Antibody variants against a Clostridium RusA endonuclease

Our target is a RusA family crossover junction endodeoxyribonuclease from Clostridium, a type of enzyme that cuts branched DNA. The site we are looking at is a largely hydrophobic patch where a helix and the loop after it lie beside beta strands.

Here is the target: MLQGARWKIPRRLYKALIVAYYKIPKSYSKKRVQAIRDGLEKPIKKPDADNIAKIILDSLNGIAYKDDSQIIELSVIKRYTEENERVEFELI

And here is the starting binder, an antibody Fv: VH: EVQLVESGGGLVQPGGSLRLSCAASGFTSSFNVLNWVRQAPGKGLEWVSWIINKDGNTYYADSVKGRFTISRDNAKNSLSLQMNSLRDEDTAVYYCARLILTVGGIGLDVWGQGTTVTVSS VL: DIQMTQSPSSVSASVGDRVTITCRASQGIGNGLAWYQQKPGKAPKFLIYAASNLHSGVPSRFSGSGSGTDFTLTISSLQPEDFATYYCLQFRSRALTFGGGTKVEIK

The predicted pose of the binder on its target:
């Protein structure tokens, strides 16, 4: 048991939620800003959702979890904000 | 807005113990990482430890491992650093700092004012 | 642990000068590097994240560049409020590591 193979305790597995908040560009019209406030427009600007996932999960590797292979489900949502740009992160 | 205020610094003899506190307010995220960072007089910044609110996972700099214990009381929204077996080289200003996530990466964006620990014989 | 070697340790400069500060990582860290400004008696201020992105409210005369192991902070035209010590910080490993700092002082 201790020589050629050893018992492995299963790692905890997670579902991850990432919500990226993008600042509304100053160049947008008041009508466009109102459409954003009404939920009619979502962010299409870079970084894209897959790039955000890579950046955030790589950054939290070894901090929030030991290995990103522990993330078995991932959701990435892009939103606008009128406050500072930020990312919200949750492990389930 | 997030605010961090350290307290508990003071004068202590080598081998002694001291407990630092950091009062945190204004957190809106369910996930956050708090850090202790110290700075010896006339020297640079040294990261000491971090703790995650969700699982209580921690990590320590080798220089303090086994002597310092970081802990967090989520109900009181406070961070603590229990420092045991203090040495002269632990003399520093101790800051608490928040790790922020951004679309481009991470950083320590909010810092407290610091609290001073002096270890002298 | 990842060592961050910052240079120069100090630089004497005049208002209006271009100042360049470098950090070198002992192994590749991608763009997982931030820059901080610290004035005497104060906590550090967050300047740049992910090697090149300015934090909100940071003046455009500050810029960051680099990836992998070699990183640079540049102040294009030094202002009186920029005399301070600057630190890099890497986020690639679990143990966070600062550079040794660069003091920018009045010539």
């Amino acid at each position: 048991m201790l020589q050629g193979a050893r018992w492995k305790i299963p790692r905890r597995l997670y579902k991850a939620l990432i919500v990226a908040y993008y600042k509304i560009p100053k160049s947008y019209s008041k009508k466009r800003v109102q459409a954003i406030r009404d939920g009619l427009e979502k962010p299409i600007k870079k970084p894209d959702a897959d790039n955000i996932a890579k950046i955030i999960l790589d950054s939290l590797n070894g901090i929030a979890y030991k290995d990103d292979s522990q993330i078995i489900e991932l959701s990435v949502i892009k939103r606008y904000t009128e406050e500072n740009e930020r990312v919200e992160f949750e492990l389930i | 807005e997030v605010q961090l205020v350290e307290s508990g610094g003071g004068l202590v003899q080598p081998g002694g113990s001291l407990r630092l506190s950091c009062a945190a307010s204004g957190f809106t995220s369910s996930f956050n990482v708090l850090n202790w960072v110290r700075q010896a007089p006339g020297k640079g910044l040294e990261w000491v430890s971090w703790i995650i609110n969700k699982d209580g996972n921690t990590y320590y700099a080798d220089s303090v491992k086994g002597r310092f214990t970081i802990s967090r009381d989520n109900a009181k929204n406070s961070l603590s650093l229990q420092m045991n077996s203090l040495r002269d080289e632990d003399t520093a200003v101790y800051y608490c700092a928040r790790l922020i996530l951004t679309v481009g990466g991470i950083g320590l964006d909010v810092w407290g004012q610091g609290t001073t620990v002096t270890v002298s014989s | 642990d990842i060592q961050m070697t910052q240079s120069p340790s100090s630089v004497s400069a005049s208002v209006g000068d271009r100042v360049t500060i470098t950090c070198r990582a002992s192994q590749g860290i991608g763009n997982g590097l931030a820059w901080y400004q610290q004035k005497p008696g104060k906590a550090p201020k967050f300047l740049i994240y992910a090697a090149s992105n300015l934090h909100s409210g940071v003046p455009s005369r500050f810029s960051g560049s680099g990836s992998g192991t070699d990183f640079t902070l540049t102040i294009s035209s030094l202002q009186p409020e920029d005399f301070a010590t600057y630190y890099c910080l890497q986020f690639r490993s679990r143990a966070l590591t600062f550079g040794g700092g660069t003091k920018v002082e009045i010539k």

Residues are numbered sequentially along each chain, without an antibody numbering scheme. Every structure and every effect on binding here is computed, and none is measured at the bench.

At the start, heavy-chain F31 and L101 share the surface around target L60 and F89, while heavy-chain W50 and I52 cover target I63. This design is the current lead until a variant beats it, and each round makes one swap in the current lead.

Round 1. We begin with light-chain R94F, in CDR-L3, where the arginine rests against target G62. The variant is predicted to bind far worse. It has no dependable pose, so we cannot say what the phenylalanine touches. Perhaps a rigid ring suits the exposed backbone of this target loop less well than a flexible side chain with a polar tip.

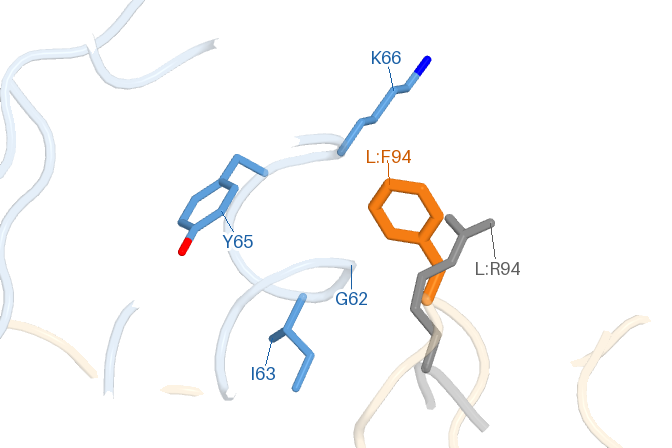
Light-chain R94F is shown near target G62, I63, Y65 and K66, with the old side chain gray, the new one orange and the target's residues blue. These views use one predicted model apiece and draw its polar contacts as dashes; the text counts only contacts that most of the models share.

Round 2. Next is heavy-chain I106T, in CDR-H3, whose isoleucine lies against S59 on the target helix. Predicted binding gets worse. The placement of the antibody becomes uncertain, but a reasonable guess is that the smaller, more polar threonine covers the helix less well.

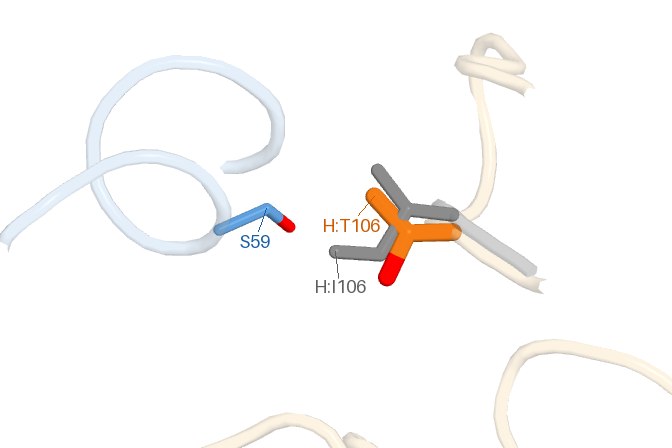
Heavy-chain I106T is shown beside target S59.

Round 3. Over in CDR-H1, heavy-chain S29R replaces a serine that hydrogen-bonds to target E88. The prediction hardly moves, and we keep the serine. The arginine finds no lasting partner, while heavy-chain V103 picks up a contact with target I52. Either the hydrogen bond is worth little or the two changes offset each other.

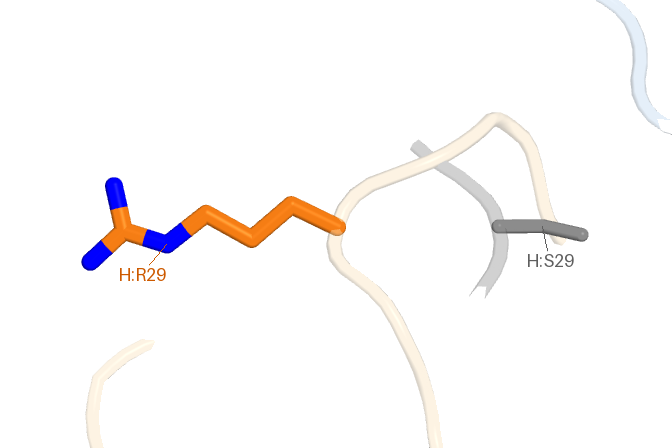
Heavy-chain S29R is shown with the old binder laid onto the new pose and no target residue near enough to draw.

Round 4. What about heavy-chain D55N? This CDR-H2 aspartate forms a salt bridge with target R12. The variant is predicted to bind about as well as the current lead, which stays. Asparagine keeps the shape but drops the charge, and holds no regular contact. The bridge seems to contribute little, as often happens when water competes for both charges.

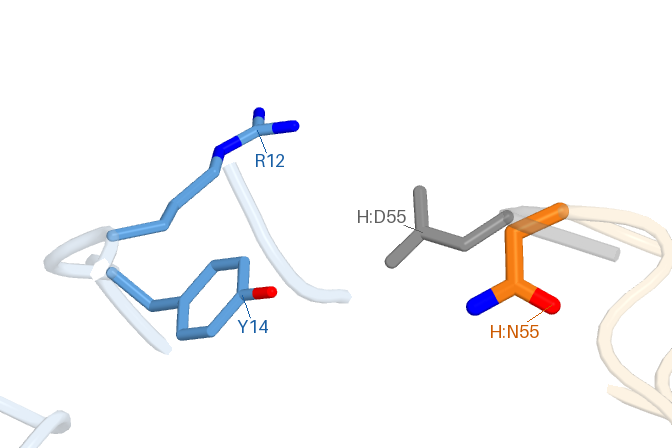
Heavy-chain D55N is shown with target R12 and Y14.

Round 5. Heavy-chain F31L takes out the CDR-H1 ring that sits on target L60, A64 and F89. This design is predicted to bind worse. Its pose is too uncertain to read contacts from. Leucine is still hydrophobic, so it may be the breadth and flatness of phenylalanine that this surface favors.

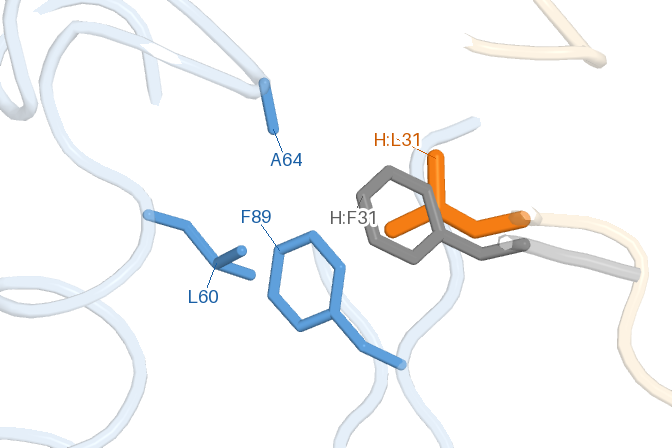
Heavy-chain F31L is shown among target L60, A64 and F89.

Round 6. Now consider heavy-chain G105Y, at a CDR-H3 glycine that only grazes target I55. Binding is predicted to be far worse, and no reliable pose emerges. There may be no room for a ring beside the helix, or the loop may need a backbone bend that glycine adopts most easily.

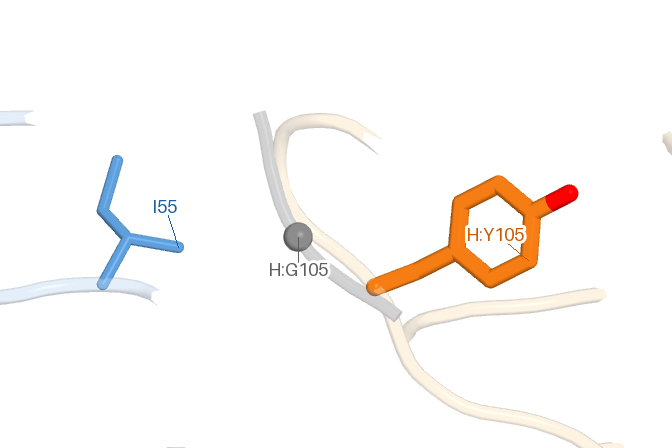
Heavy-chain G105Y is shown next to target I55.

Round 7. Heavy-chain L101Y changes a CDR-H3 leucine that nestles among target L60, V87 and F89 and makes a backbone-to-backbone hydrogen bond with V87. With tyrosine, the antibody is predicted to bind far worse. We have no trustworthy view of the new contacts, though a longer, hydroxyl-tipped ring plausibly fits this hydrophobic recess poorly.

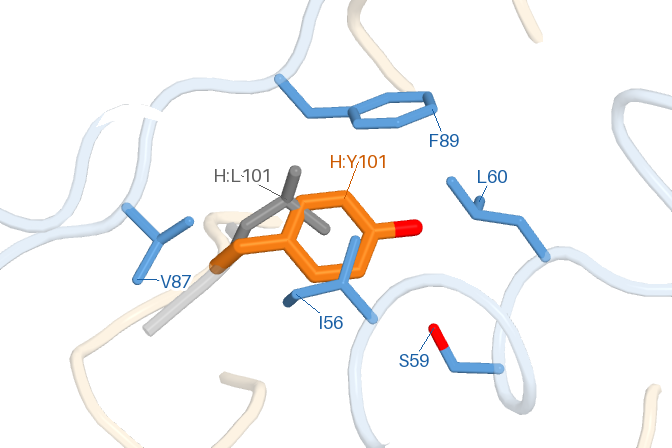
Heavy-chain L101Y is shown with target I56, S59, L60, V87 and F89.

Round 8. Back in CDR-H2, heavy-chain K54W replaces a lysine that hydrogen-bonds to the backbone of target L91. Predicted binding is essentially unchanged, so the lysine stays. The tryptophan spreads over target L60, I63, A64, F89 and L91, and light-chain R94 gains packing against target I63 and a hydrogen bond to its backbone. But heavy-chain F31 loses its hold on target L60 and A64. It looks as though one ring takes over surface that another already covers, for no net gain.

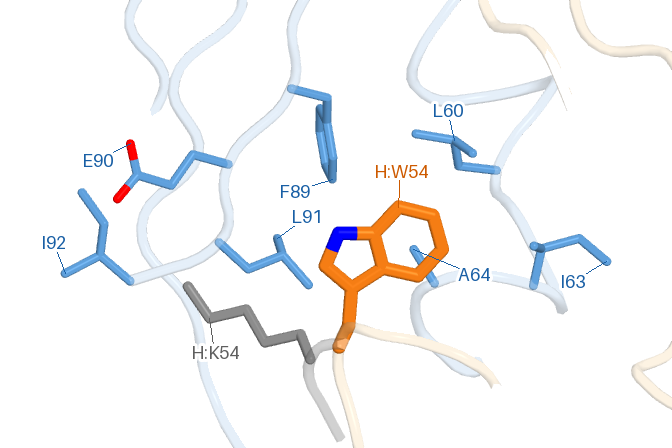
Heavy-chain K54W is shown with target residues including L60, I63, A64, F89 and L91.

Round 9. Heavy-chain L101I puts an isomer in place of the leucine that meets target L60, V87 and F89. The prediction is for worse binding. No clear pose comes with it, but since the two side chains match in size and are both hydrophobic, the position of the branch probably matters.

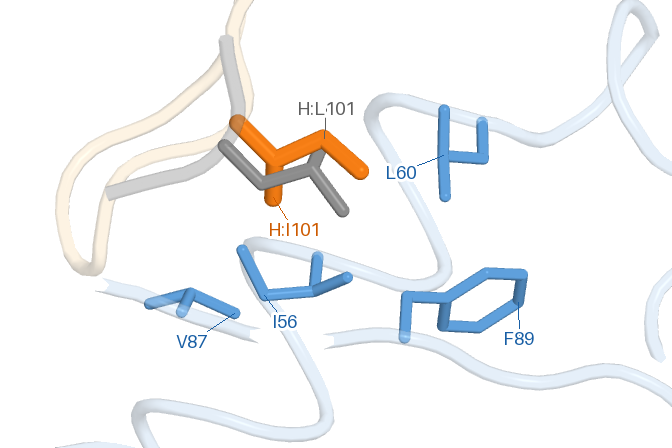
Heavy-chain L101I is shown with target I56, L60, V87 and F89.

Round 10. Light-chain L96W changes a CDR-L3 leucine that has no consistent contact with the target. This variant is predicted to bind far better and becomes the current lead. The tryptophan reaches target I63, heavy-chain N57 gains a hydrogen bond to the backbone of that same residue, and heavy-chain V103 settles against target I52. The large ring likely fills a gap that leucine cannot span, steadying the neighboring loops as well.

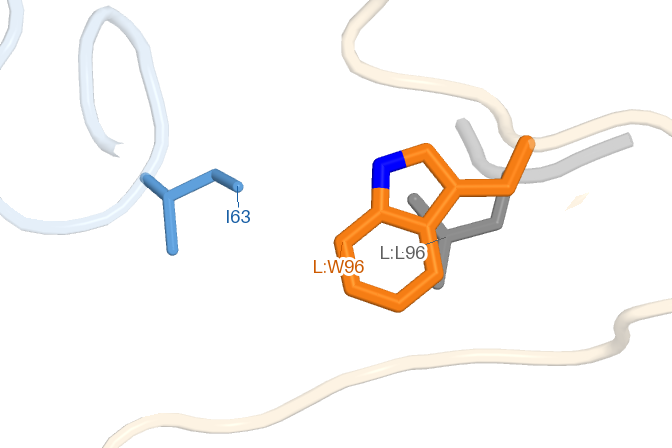
Light-chain L96W is shown beside target I63.

Round 11. With that swap carried forward, we come to heavy-chain L101W, again at the leucine against target L60, V87 and F89. The design is predicted to bind far worse. The tryptophan keeps the backbone bond to target V87, lies on I56 and L60, and hydrogen-bonds to S59. However, the packing on target V87 and F89 is gone, and heavy-chain V103 comes away from target I52 and V87. The bulk seems to push CDR-H3 out of place.

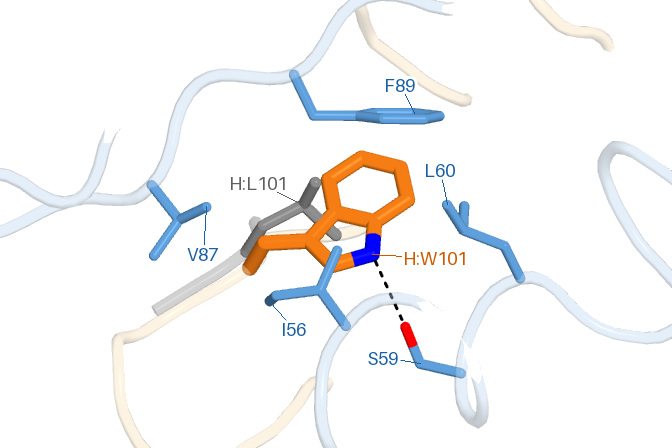
Heavy-chain L101W is shown with target I56, S59, L60, V87 and F89.

Round 12. Heavy-chain G104Y replaces another CDR-H3 glycine that just brushes target I55. Here predicted binding is better, and the swap joins the current lead. The tyrosine lies against target P47. Aromatic rings stack well on proline, which probably accounts for the gain. Notice how differently the same substitution fares at two adjacent glycines.

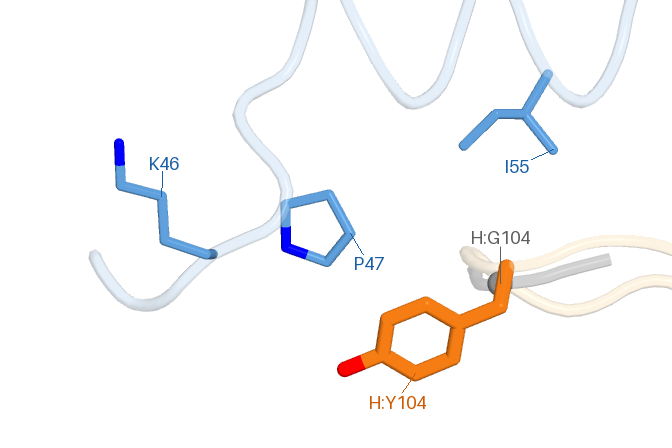
Heavy-chain G104Y is shown with target K46, P47 and I55.

Round 13. Light-chain W96E puts glutamate where the tryptophan meets target I63. Far worse binding is predicted, so the tryptophan stays. Like the original leucine, glutamate makes no sustained contact. It also brings a charge near a hydrophobic side chain, and together the three variants suggest that this position needs both reach and a broad nonpolar face.

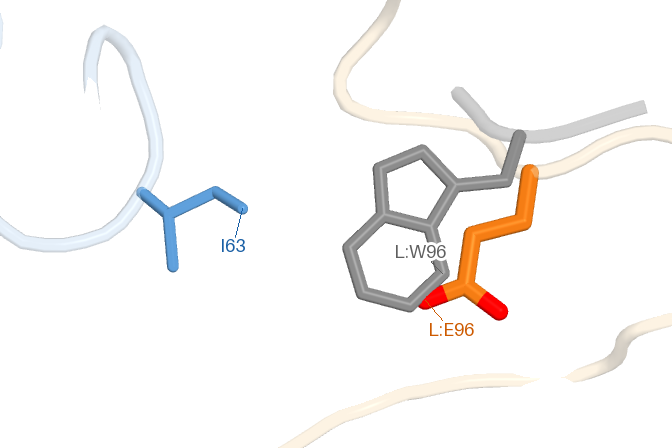
Light-chain W96E is shown beside target I63.

Round 14. Heavy-chain L101I comes up again, now in a design carrying light-chain W96 and heavy-chain Y104. The leucine still touches target L60, V87 and F89 and bonds to the V87 backbone. The variant is predicted to bind worse, and this time we can read the pose. Isoleucine contacts target I56, L60 and V87 but loses F89 and the backbone bond, while heavy-chain N57 loses its bond to target I63. Branching next to the backbone may keep the loop from pairing with the target strand.

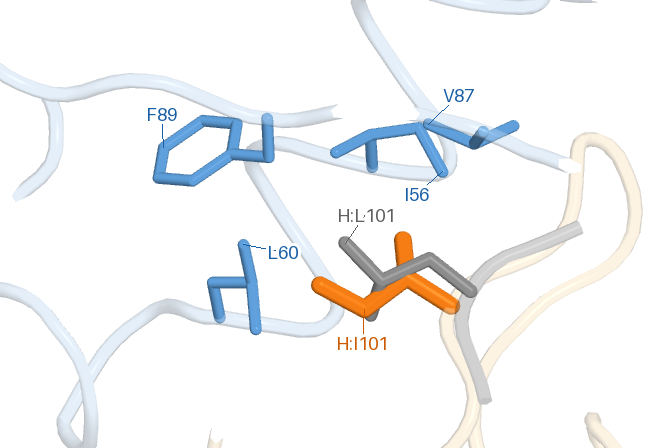
Heavy-chain L101I is shown among target I56, L60, V87 and F89.

Round 15. One position along, heavy-chain T102L replaces a threonine in faint contact with target I55, I56 and V87. It is predicted to bind better, and we carry it into the current lead. The leucine only skims target I56, E85, R86 and V87, so the contacts do not explain the gain. An effect on the shape of the loop is one possibility.

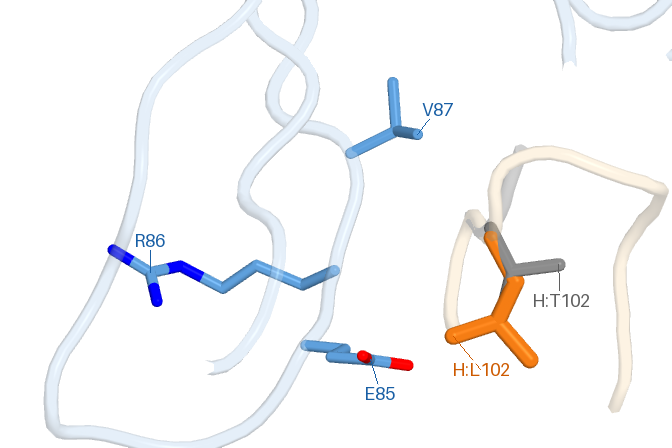
Heavy-chain T102L is shown with target E85, R86 and V87.

Round 16. Heavy-chain I106Q returns us to the isoleucine resting on target S59. This antibody is predicted to bind worse than the current lead. Glutamine does form a hydrogen bond with S59, but that apparently fails to repay the lost packing and the cost of shedding water. With the threonine result, it points to a preference for a nonpolar side chain here.

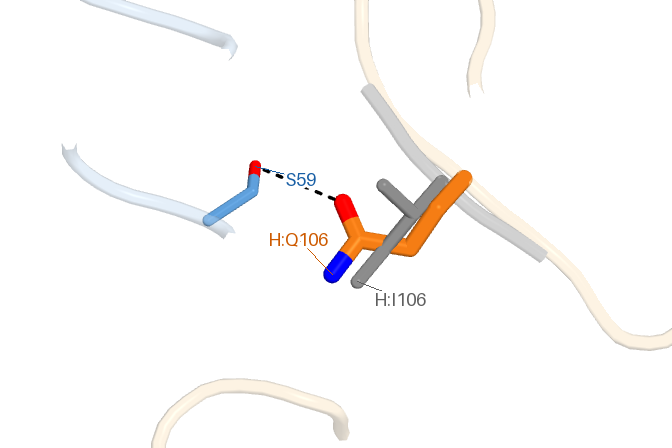
Heavy-chain I106Q is shown beside target S59.

Round 17. Heavy-chain T58S removes a methyl group from a CDR-H2 residue with no stable target contact. Predicted binding stays level, and the threonine is kept. Serine does not engage the target either, which is presumably why the swap matters so little.

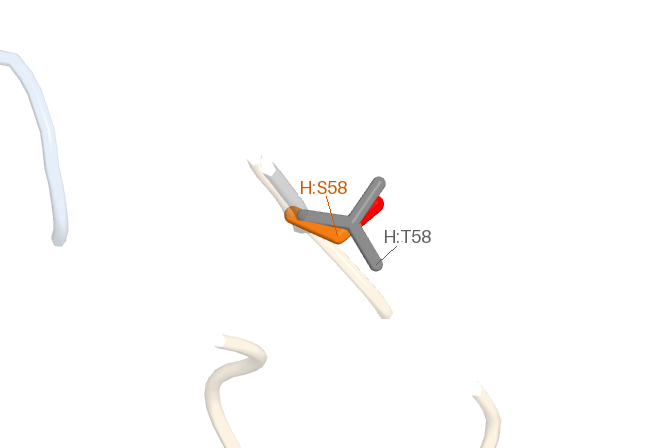
Heavy-chain T58S is shown with no target residue close enough to draw.

So the best design of the series combines light-chain L96W with heavy-chain T102L/G104Y. It is predicted to bind far better than the start, and its interface is modelled with confidence.

Here is its sequence: VH: EVQLVESGGGLVQPGGSLRLSCAASGFTSSFNVLNWVRQAPGKGLEWVSWIINKDGNTYYADSVKGRFTISRDNAKNSLSLQMNSLRDEDTAVYYCARLILLVYGIGLDVWGQGTTVTVSS VL: DIQMTQSPSSVSASVGDRVTITCRASQGIGNGLAWYQQKPGKAPKFLIYAASNLHSGVPSRFSGSGSGTDFTLTISSLQPEDFATYYCLQFRSRAWTFGGGTKVEIK

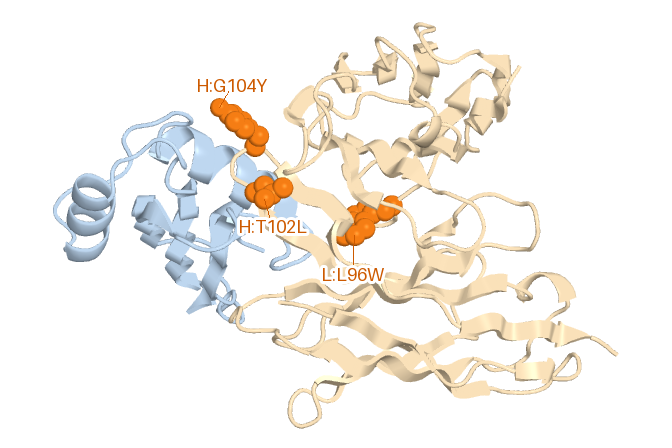
The whole final complex is shown with the target pale blue, the binder pale orange, and the side chains from light-chain L96W and heavy-chain T102L/G104Y as orange spheres.

What, then, does this target want? The predictions favor hydrophobic side chains of well-matched shape. At the center is leucine at heavy-chain 101, fitted against target L60, V87 and F89 with its backbone paired to the strand, and beside it the aromatic ring of heavy-chain F31. Target I63 is best served by a large aromatic at light-chain 96, alongside heavy-chain W50 and a hydrogen bond from heavy-chain N57. Along the heavy-chain loop, the preferences are leucine at 102, tyrosine at 104 against target P47, glycine at 105 and nonpolar isoleucine at 106. At light-chain 94, arginine is favored over phenylalanine.

The predictions argue against rings or an early branch at heavy-chain 101, a ring at heavy-chain 105, polar side chains at heavy-chain 106 and an acid at light-chain 96. The swaps tried at heavy-chain 29, 54, 55 and 58 make little difference. And whenever a swap adds a contact, check what it displaces, because here extra contacts do not always bring better predicted binding.